Side-chain changes in an antibody Fv against antitoxin HicB

A lone histidine, set in a glutamate-rich helix beside a loop and a short strand, marks this site on the bacterial antitoxin HicB. The binder is an antibody Fv. All structures and binding outcomes here are computed predictions, not measurements.

Target: MEKKVKYAAIYIKEPTGGYSVSVPSLPGCFSQGETLEEAKVNIAEAIESHLESLRADGEDVPAPEEELVSSITVSVPQPVTS

Starting design: VH: QVQLQESGPGLVKPSETLSLTCTVSGGSISSRAYAWGWIRQPPGKGLEWIGSIYPRGSTIYNPSLKSRVTISVDTSKNQFSLKMNSMTAADTAVYYCARIRIHYSKKEPPTFYYFFDYWGQGTLVTVSS VL: QSALTQPPSVSGAPGQRVAISCTGSSANIVARYGVHWYQQLPRTAPKLLIYGSDQRPSGVPDRFSGSQSGTSASLVITGLQPEDEADYFCQSLDSSGNLGVFGTGTKVTVL

Here is the predicted structure of the unmutated complex.
Amino acid sequence: MEKKVKYAAIYIKEPTGGYSVSVPSLPGCFSQGETLEEAKVNIAEAIESHLESLRADGEDVPAPEEELVSSITVSVPQPVTS
Amino acid sequence: QVQLQESGPGLVKPSETLSLTCTVSGGSISSRAYAWGWIRQPPGKGLEWIGSIYPRGSTIYNPSLKSRVTISVDTSKNQFSLKMNSMTAADTAVYYCARIRIHYSKKEPPTFYYFFDYWGQGTLVTVSS
Amino acid sequence: QSALTQPPSVSGAPGQRVAISCTGSSANIVARYGVHWYQQLPRTAPKLLIYGSDQRPSGVPDRFSGSQSGTSASLVITGLQPEDEADYFCQSLDSSGNLGVFGTGTKVTVL
Repeated sequence: MEKKVKYAAIYIKEPTGGYSVSVPSLPGCFSQGETLEEAKVNIAEAIESHLESLRADGEDVPAPEEELVSSITVSVPQPVTS
Repeated sequence: QVQLQESGPGLVKPSETLSLTCTVSGGSISSRAYAWGWIRQPPGKGLEWIGSIYPRGSTIYNPSLKSRVTISVDTSKNQFSLKMNSMTAADTAVYYCARIRIHYSKKEPPTFYYFFDYWGQGTLVTVSS
Repeated sequence: QSALTQPPSVSGAPGQRVAISCTGSSANIVARYGVHWYQQLPRTAPKLLIYGSDQRPSGVPDRFSGSQSGTSASLVITGLQPEDEADYFCQSLDSSGNLGVFGTGTKVTVL
């Protein structure tokens, strides 16, 4: 019986095109793709390989933290005019 | 133990496509604990990572090369391959294949390491008319 | 843009100590992701020498050691031997997906 777990992934659109992607709860786990869909597929395999390296070495799999991501709108302070 | 061997042409004409294959023995390329990479070294110069591939085909490329590089894997042959389009004299180099060890470090701050623990012997590719 | 800088060359007499620095241009590459070292003997492929800044794989003599502080890492060779004459490269990764950030390379000459 295979357990399913979720890991949060952070995507950054690169200025030269494409996406880089990282997994905060697996530090050092990175991937990329030319489209968001490709980056999602690629990071999924990267995550599985990182988890397998832990299993092969007899290490505990880090539990995914309860990670929440939101966008917060703030006002940028204006420079002092004097 | 694990051994890697590059194969392919040693001479490529300008503007043509380089095609190299790395054959893995003493271990399975389908093991998910490892990734596989191509690195090159122009004569007398340093090492440049070209790209890497996971066993099921996911790739990561050096941004400076990604527009003309394709890496693929054939698990039934225990091989992975490099294709690089539009070769120029600047691409003359020794091309290495290597295994990438994915290793978790508990040191603070904890992270995964990526390092090349086994290398092929390298193959010189010369780009000349 | 991440880069790892090494001195172009270092030298020492047999039995002496030499040190090779590897310095990251980005604040966190070395400190966050560690540094790995490779020895490349003349006309041969690179060989893993140190991983995780200070871990020695099986078969690597204990006269090779590594350390890390801040944005810099160091490889030290004690009891320098003629067969240590080689090029040495450090390597790390960056968060943009560049898994093979190599140092500029250092030639060790045994006098």

The prefixes H: and L: mark the binder's heavy and light chains, and unprefixed residues, such as that histidine, H50, belong to the target. Numbering is sequential along each chain, not by an antibody scheme. Each trial modifies the baseline, the best design so far, and its changes are kept only where stated.

1. Problem: What does H:S58G + H:Y104N do? Solution: The pair is predicted to weaken binding. In CDR-H2, H:S58 rests against N42 and E45 and hydrogen-bonds to both, whereas glycine keeps only the backbone bond to E45. In CDR-H3, asparagine still meets L54, as tyrosine does. The lost serine hydroxyl is a plausible cost, but neither change is tested alone.

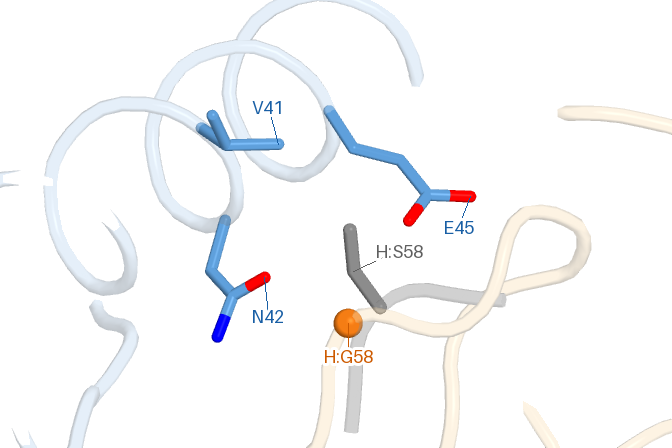
H:S58G is shown beside N42 and E45, with the old side chain gray, the new residue orange and target residues blue. Only one of the repeated predictions is pictured each time, with dashes for its possible hydrogen bonds; a bond that most other predictions lack is treated as absent in the text.

2. Problem: How does H:I60L + L:S95D fare? Solution: Predicted binding is essentially unchanged. Leucine lies against S31 and Q32 on the target's strand, just as isoleucine does, while aspartate in CDR-L3 gives up most of serine's contact with F30. Both positions seem to allow some variation.

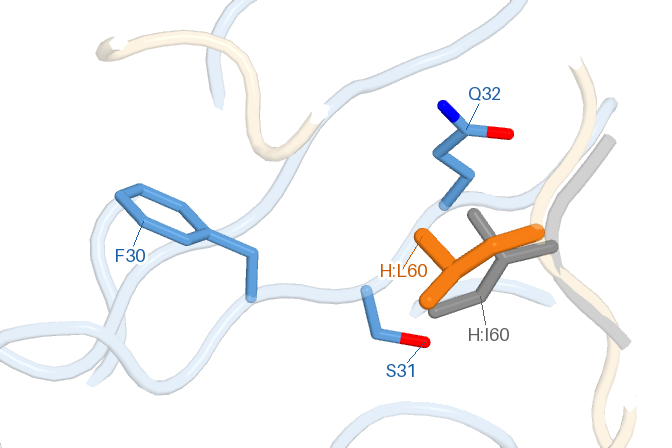
H:I60L is shown with F30, S31 and Q32.

3. Problem: What follows from H:R56I + H:S58R in CDR-H2? Solution: Binding is predicted to weaken greatly. The binder can no longer be placed reliably, so its new contacts are unknown. In the baseline, H:R56 forms salt bridges with E45 and E48, and H:S58 fits against N42 and E45. Isoleucine cannot pair with these acids, and arginine may be too bulky for the serine's place.

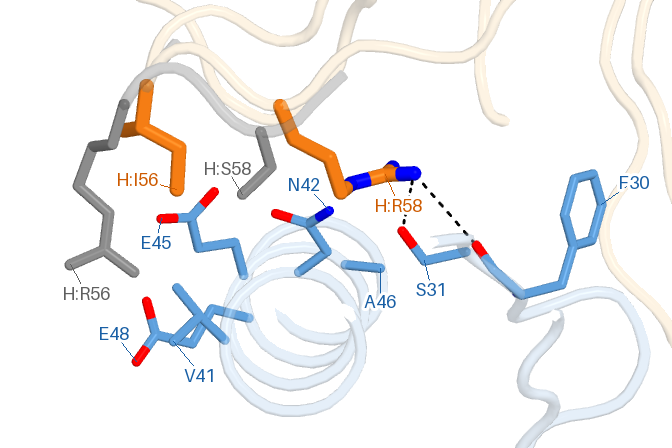
H:R56I + H:S58R is shown near N42, E45 and E48.

4. Problem: What is the effect of H:I60M + H:F112L? Solution: These changes are predicted to weaken binding. Methionine preserves the contacts with S31 and Q32. In CDR-H3, H:F112 nestles among L26, G28, H50 and L54; leucine keeps the backbone bond to P27 and touches G28, C29 and H50, but misses both target leucines. Poorer filling of this hydrophobic patch may be responsible, though methionine could contribute.

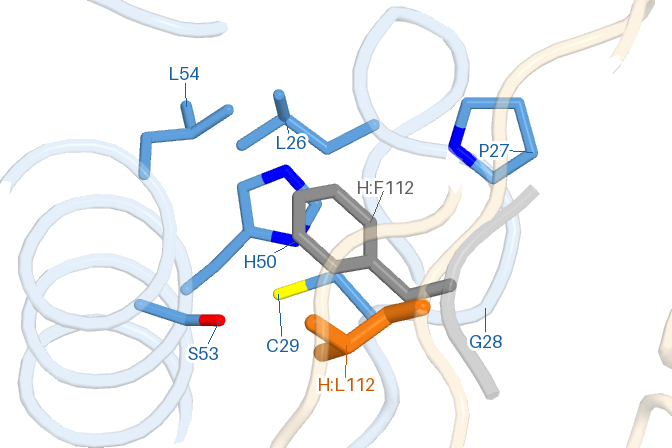
H:F112L is shown among L26, G28, H50 and L54.

5. Problem: What happens with H:A33K + H:G57H? Solution: Weaker binding is predicted. In CDR-H1, alanine sits against E52 and S53, while lysine reaches A56 instead. Histidine gains a backbone hydrogen bond to E45, but H:R56 loses its E45 salt bridge, H:S58 its bond to N42, and H:R32 its backbone bond to S49. The added bulk may displace neighbours along the helix.

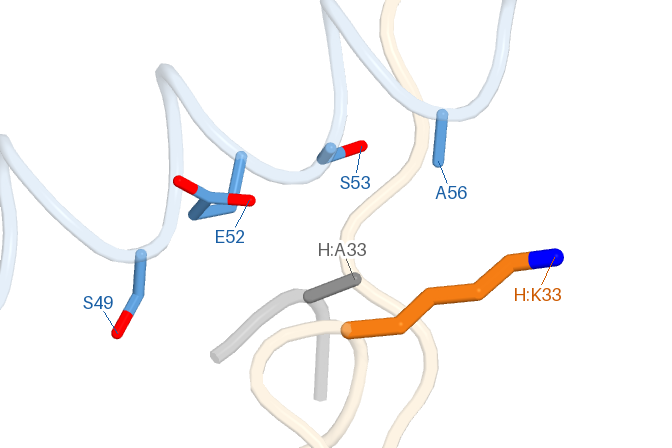
H:A33K is shown with E52, S53 and A56.

6. Problem: What does L:G97P do in CDR-L3? Solution: It is predicted to strengthen binding and joins the baseline. Glycine only grazes F30 and Q32, whereas proline presses against both. Its ring offers nonpolar surface suited to the aromatic F30, and its restricted backbone may also steady the loop.

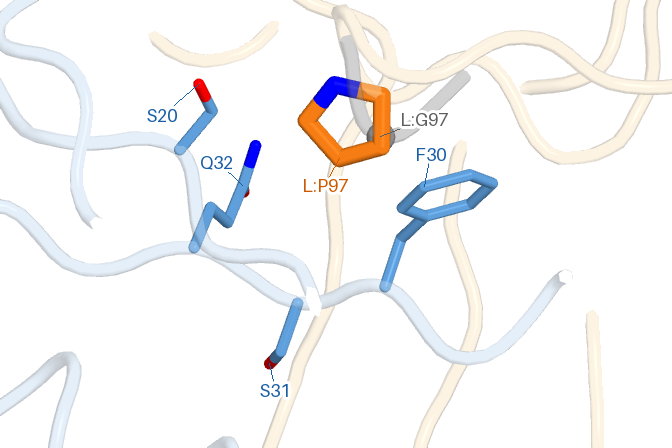
L:G97P is shown beside F30 and Q32.

7. Problem: How does H:I102H in CDR-H3 compare? Solution: Predicted binding holds about level, so isoleucine stays. Histidine retains the H50 contact and the backbone bond to S53, exchanging side-chain contact with S53 for packing and a hydrogen bond at S49. The position apparently accepts either a polar or a nonpolar side chain that reaches H50.

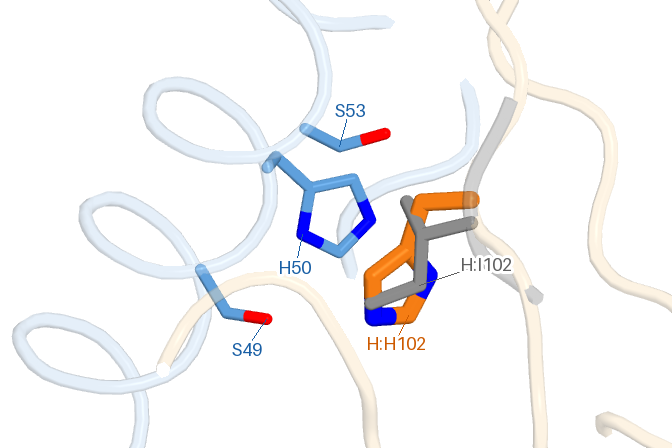
H:I102H is shown with S49, H50 and S53.

8. Problem: What comes of H:T59Y + L:S95D? Solution: Binding is predicted to strengthen, and both changes carry forward. Threonine in CDR-H2 scarcely reaches the target. Tyrosine makes backbone hydrogen bonds with S31 and Q32, lies against Q32 and E38, and hydrogen-bonds to E38. Nearby, H:S58 redirects its side-chain bonds to S31 and the N42 backbone, and H:K66 loses its E34 salt bridge. Aspartate again loosens contact with F30, as in the neutral trial 2, so closer pairing with the strand is the likelier explanation, although this trial does not isolate it.

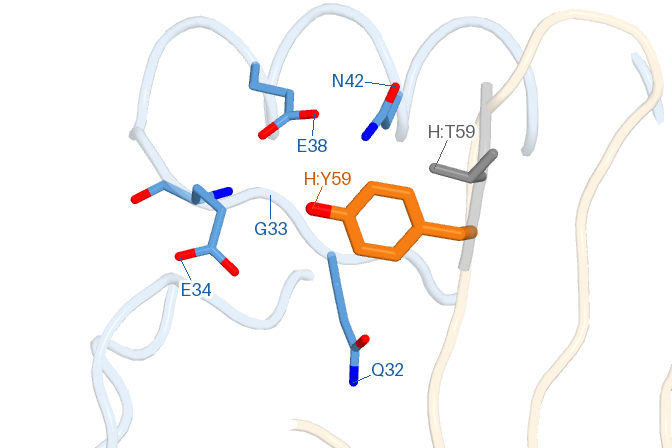
H:T59Y is shown near Q32, E34 and E38.

9. Problem: What does H:I60L + H:H103K do? Solution: The pair is predicted to strengthen binding and enters the baseline. Leucine adds Q32 to the F30 and S31 contacts that isoleucine now makes. In CDR-H3, histidine hardly reaches D57, whereas the longer, positively charged lysine forms a salt bridge with it. Since H:I60L belongs to the neutral pair in trial 2, the bridge is an attractive explanation, but either change could contribute.

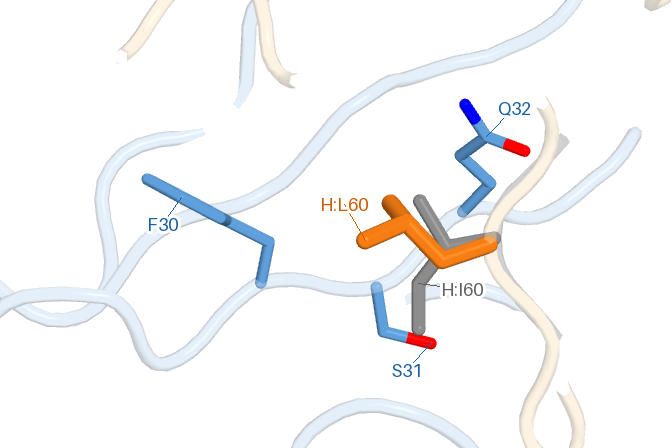
H:I60L is shown alongside F30, S31 and Q32.

10. Problem: How does H:A33S + H:Y114W fare? Solution: The prediction is weaker binding. Serine gains contact with E52 and S53. In CDR-H3, H:Y114 hydrogen-bonds to H50 and the backbones of G28 and C29; tryptophan still touches H50 but bonds only to G28. Tyrosine's hydroxyl can both donate and accept, which probably suits this polar niche better than tryptophan's donor-only ring nitrogen.

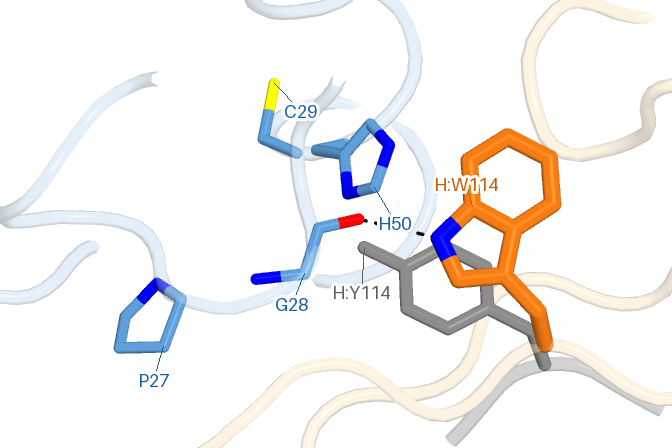
H:Y114W is shown with G28, C29 and H50.

11. Problem: What about H:P110A + H:Y114W? Solution: This combination is also predicted to weaken binding. In CDR-H3, proline and alanine alike merely brush P27, while tryptophan again forfeits the bonds to C29 and H50. The same loss with a different partner points toward H:Y114W, without proving it.

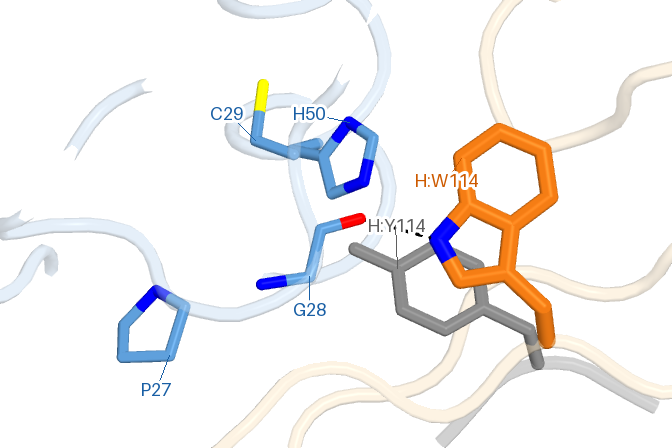
H:Y114W is shown among P27, G28, C29 and H50.

12. Problem: What follows from H:Y59D + H:L60E? Solution: Predicted binding weakens sharply, and no dependable model of the complex emerges. The original residues lie along the strand from F30 to Q32, and tyrosine also bonds to the E34 backbone. Adjacent carboxylates probably sacrifice that packing and may be repelled by E34 and E38.

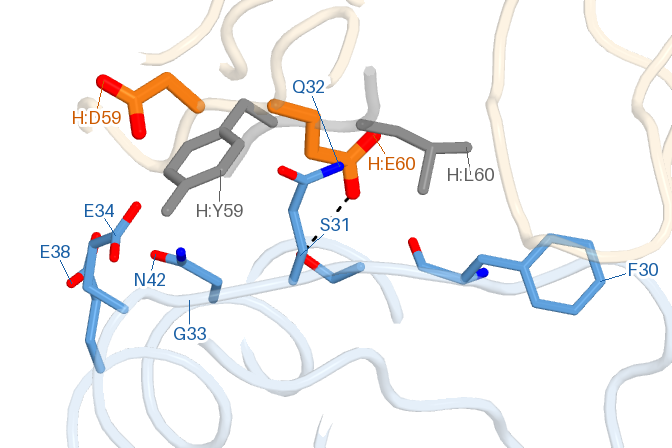
H:Y59D + H:L60E is shown near F30, Q32, E34 and E38.

13. Problem: What does H:Y59N do alone? Solution: It is predicted to weaken binding. Asparagine only skims S31, Q32 and N42, losing tyrosine's packing against Q32 and its bonds to S31, Q32 and E34. H:S58 returns to its earlier partners. This single change shows that tyrosine matters, perhaps because its ring holds the backbone against the strand in a way that neither threonine nor asparagine does.

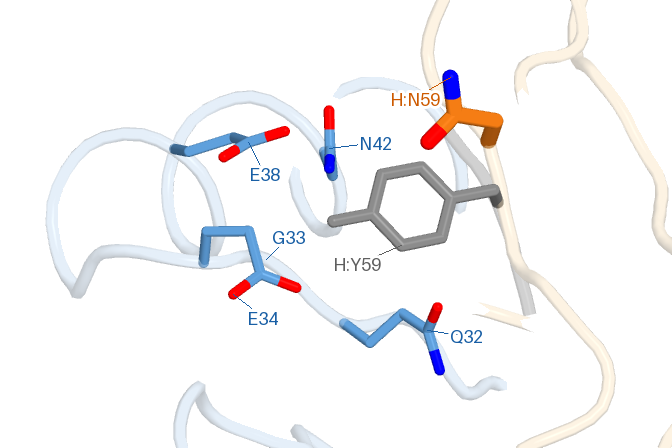
H:Y59N is shown with Q32, E34 and N42.

14. Problem: What is the effect of H:Y59H + H:F112Y? Solution: Binding is expected to weaken. Histidine preserves the backbone bonds to S31 and Q32 but loses the Q32 packing and the E34 bond. H:Y112 keeps phenylalanine's contacts with L26, H50 and L54 and adds P27. Histidine's shorter reach, a hydroxyl in the hydrophobic patch, or both could be the cost.

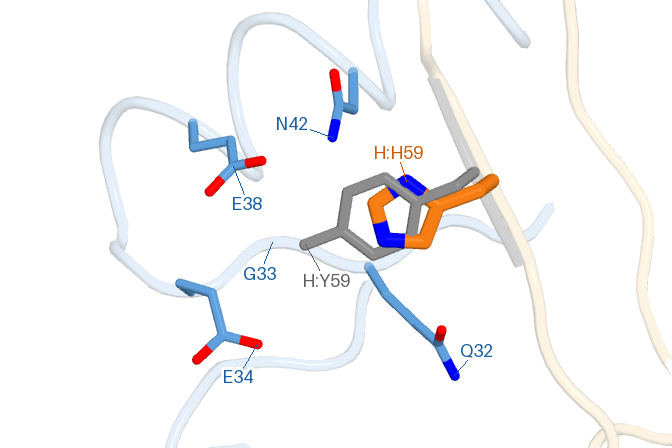
H:Y59H is shown beside Q32, G33 and E34.

15. Problem: What happens with H:Y54Q + H:P110M? Solution: Together they are predicted to weaken binding. In CDR-H2, H:Y54 covers E45, A46 and S49 on the helix; glutamine hydrogen-bonds to S49 but packs only against E45. Methionine makes just glancing contacts, and the salt bridges from H:R101 to D57 and H:K106 to E59 disappear. Either the missing ring or a shifted CDR-H3 may explain the result.

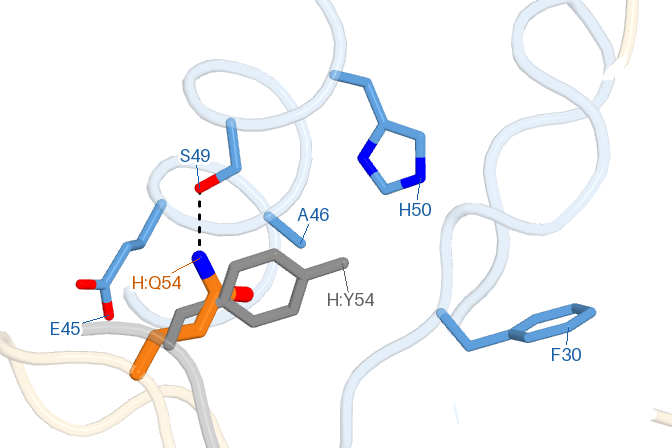
H:Y54Q is shown with E45, A46 and S49.

16. Problem: How does H:Y54R + H:Y59H compare? Solution: Modelled binding weakens. Arginine touches E45 and A46 and hydrogen-bonds to S49, but forms no salt bridge despite the nearby acids. Histidine again lacks the Q32 packing and E34 bond, so arginine's own effect remains uncertain.

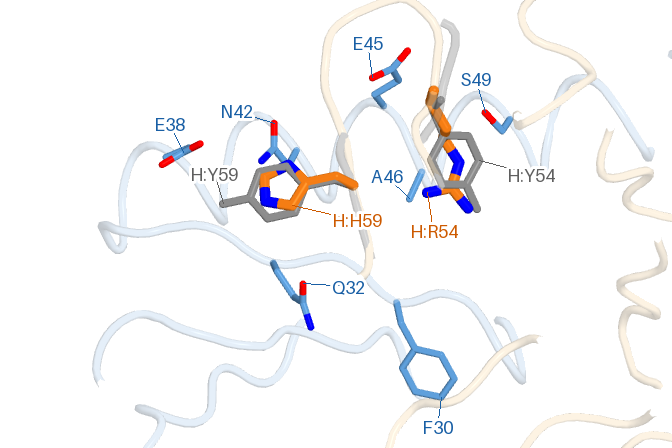
H:Y54R + H:Y59H is shown near Q32, E45, A46 and S49.

17. Problem: What comes of H:L60R + H:Y104L? Solution: The pair is predicted to weaken binding. Arginine trades leucine's packing along F30, S31 and Q32 for a hydrogen bond to the G28 backbone. H:Y104 spans L54, E59 and P62, while its replacement reaches only L54. Both positions lose packing, which the new hydrogen bonding apparently cannot offset.

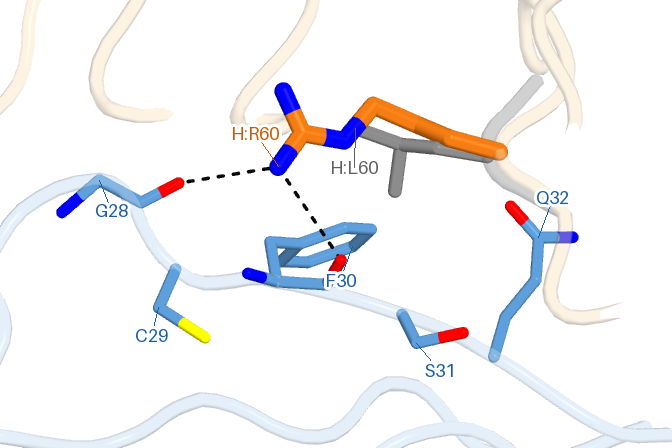
H:L60R is shown with G28, F30, S31 and Q32.

18. Problem: What does H:I102S + H:K103H do? Solution: Binding is predicted to weaken. Serine adds a hydrogen bond to S53 but gives up isoleucine's packing against H50 and S53, and histidine loses the D57 salt bridge. Either loss could matter, consistent with trials 7 and 9.

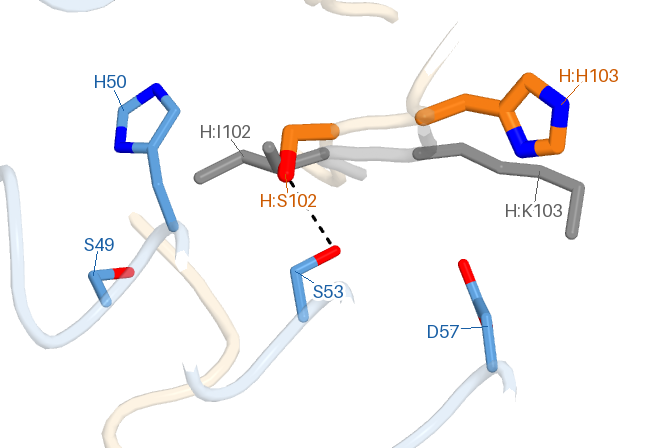
H:I102S + H:K103H is shown beside H50, S53 and D57.

The best design is the baseline from trial 9, carrying H:T59Y + H:I60L + H:H103K + L:S95D + L:G97P. It is predicted to bind far more strongly than the starting design.

Final design: VH: QVQLQESGPGLVKPSETLSLTCTVSGGSISSRAYAWGWIRQPPGKGLEWIGSIYPRGSYLYNPSLKSRVTISVDTSKNQFSLKMNSMTAADTAVYYCARIRIKYSKKEPPTFYYFFDYWGQGTLVTVSS VL: QSALTQPPSVSGAPGQRVAISCTGSSANIVARYGVHWYQQLPRTAPKLLIYGSDQRPSGVPDRFSGSQSGTSASLVITGLQPEDEADYFCQSLDDSPNLGVFGTGTKVTVL

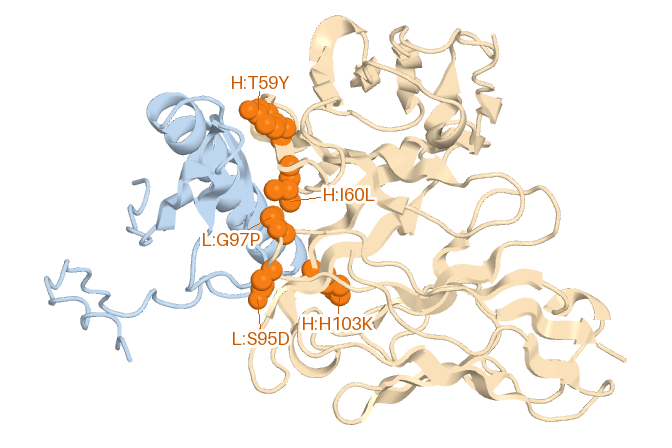
The whole final complex is shown with the target pale blue, the binder pale orange and side chains that differ from the start as orange spheres.

Along the target's strand, the predictions favor close packing: proline at L:97 against F30, tyrosine at H:59 against Q32, and an aliphatic side chain such as leucine at H:60. The proline and tyrosine are supported by single changes, while most other preferences are inferred from pairs. Around H50, they favor phenylalanine at H:112 to reach L26 and L54, tyrosine at H:114 for its hydroxyl, and a side chain as substantial as isoleucine or histidine at H:102.

Along the acidic helix, the favored design lays H:Y54 over A46 and pairs positive residues with particular acids: H:R56 with E45 and E48, H:R32 with E48, H:R101 and H:K103 with D57, and H:K106 with E59 just beyond. The predictions argue against bulk at H:33, H:57 and H:58, acids at H:59 and H:60, shrinking H:S58 or H:Y104, and trading broad packing for an isolated hydrogen bond.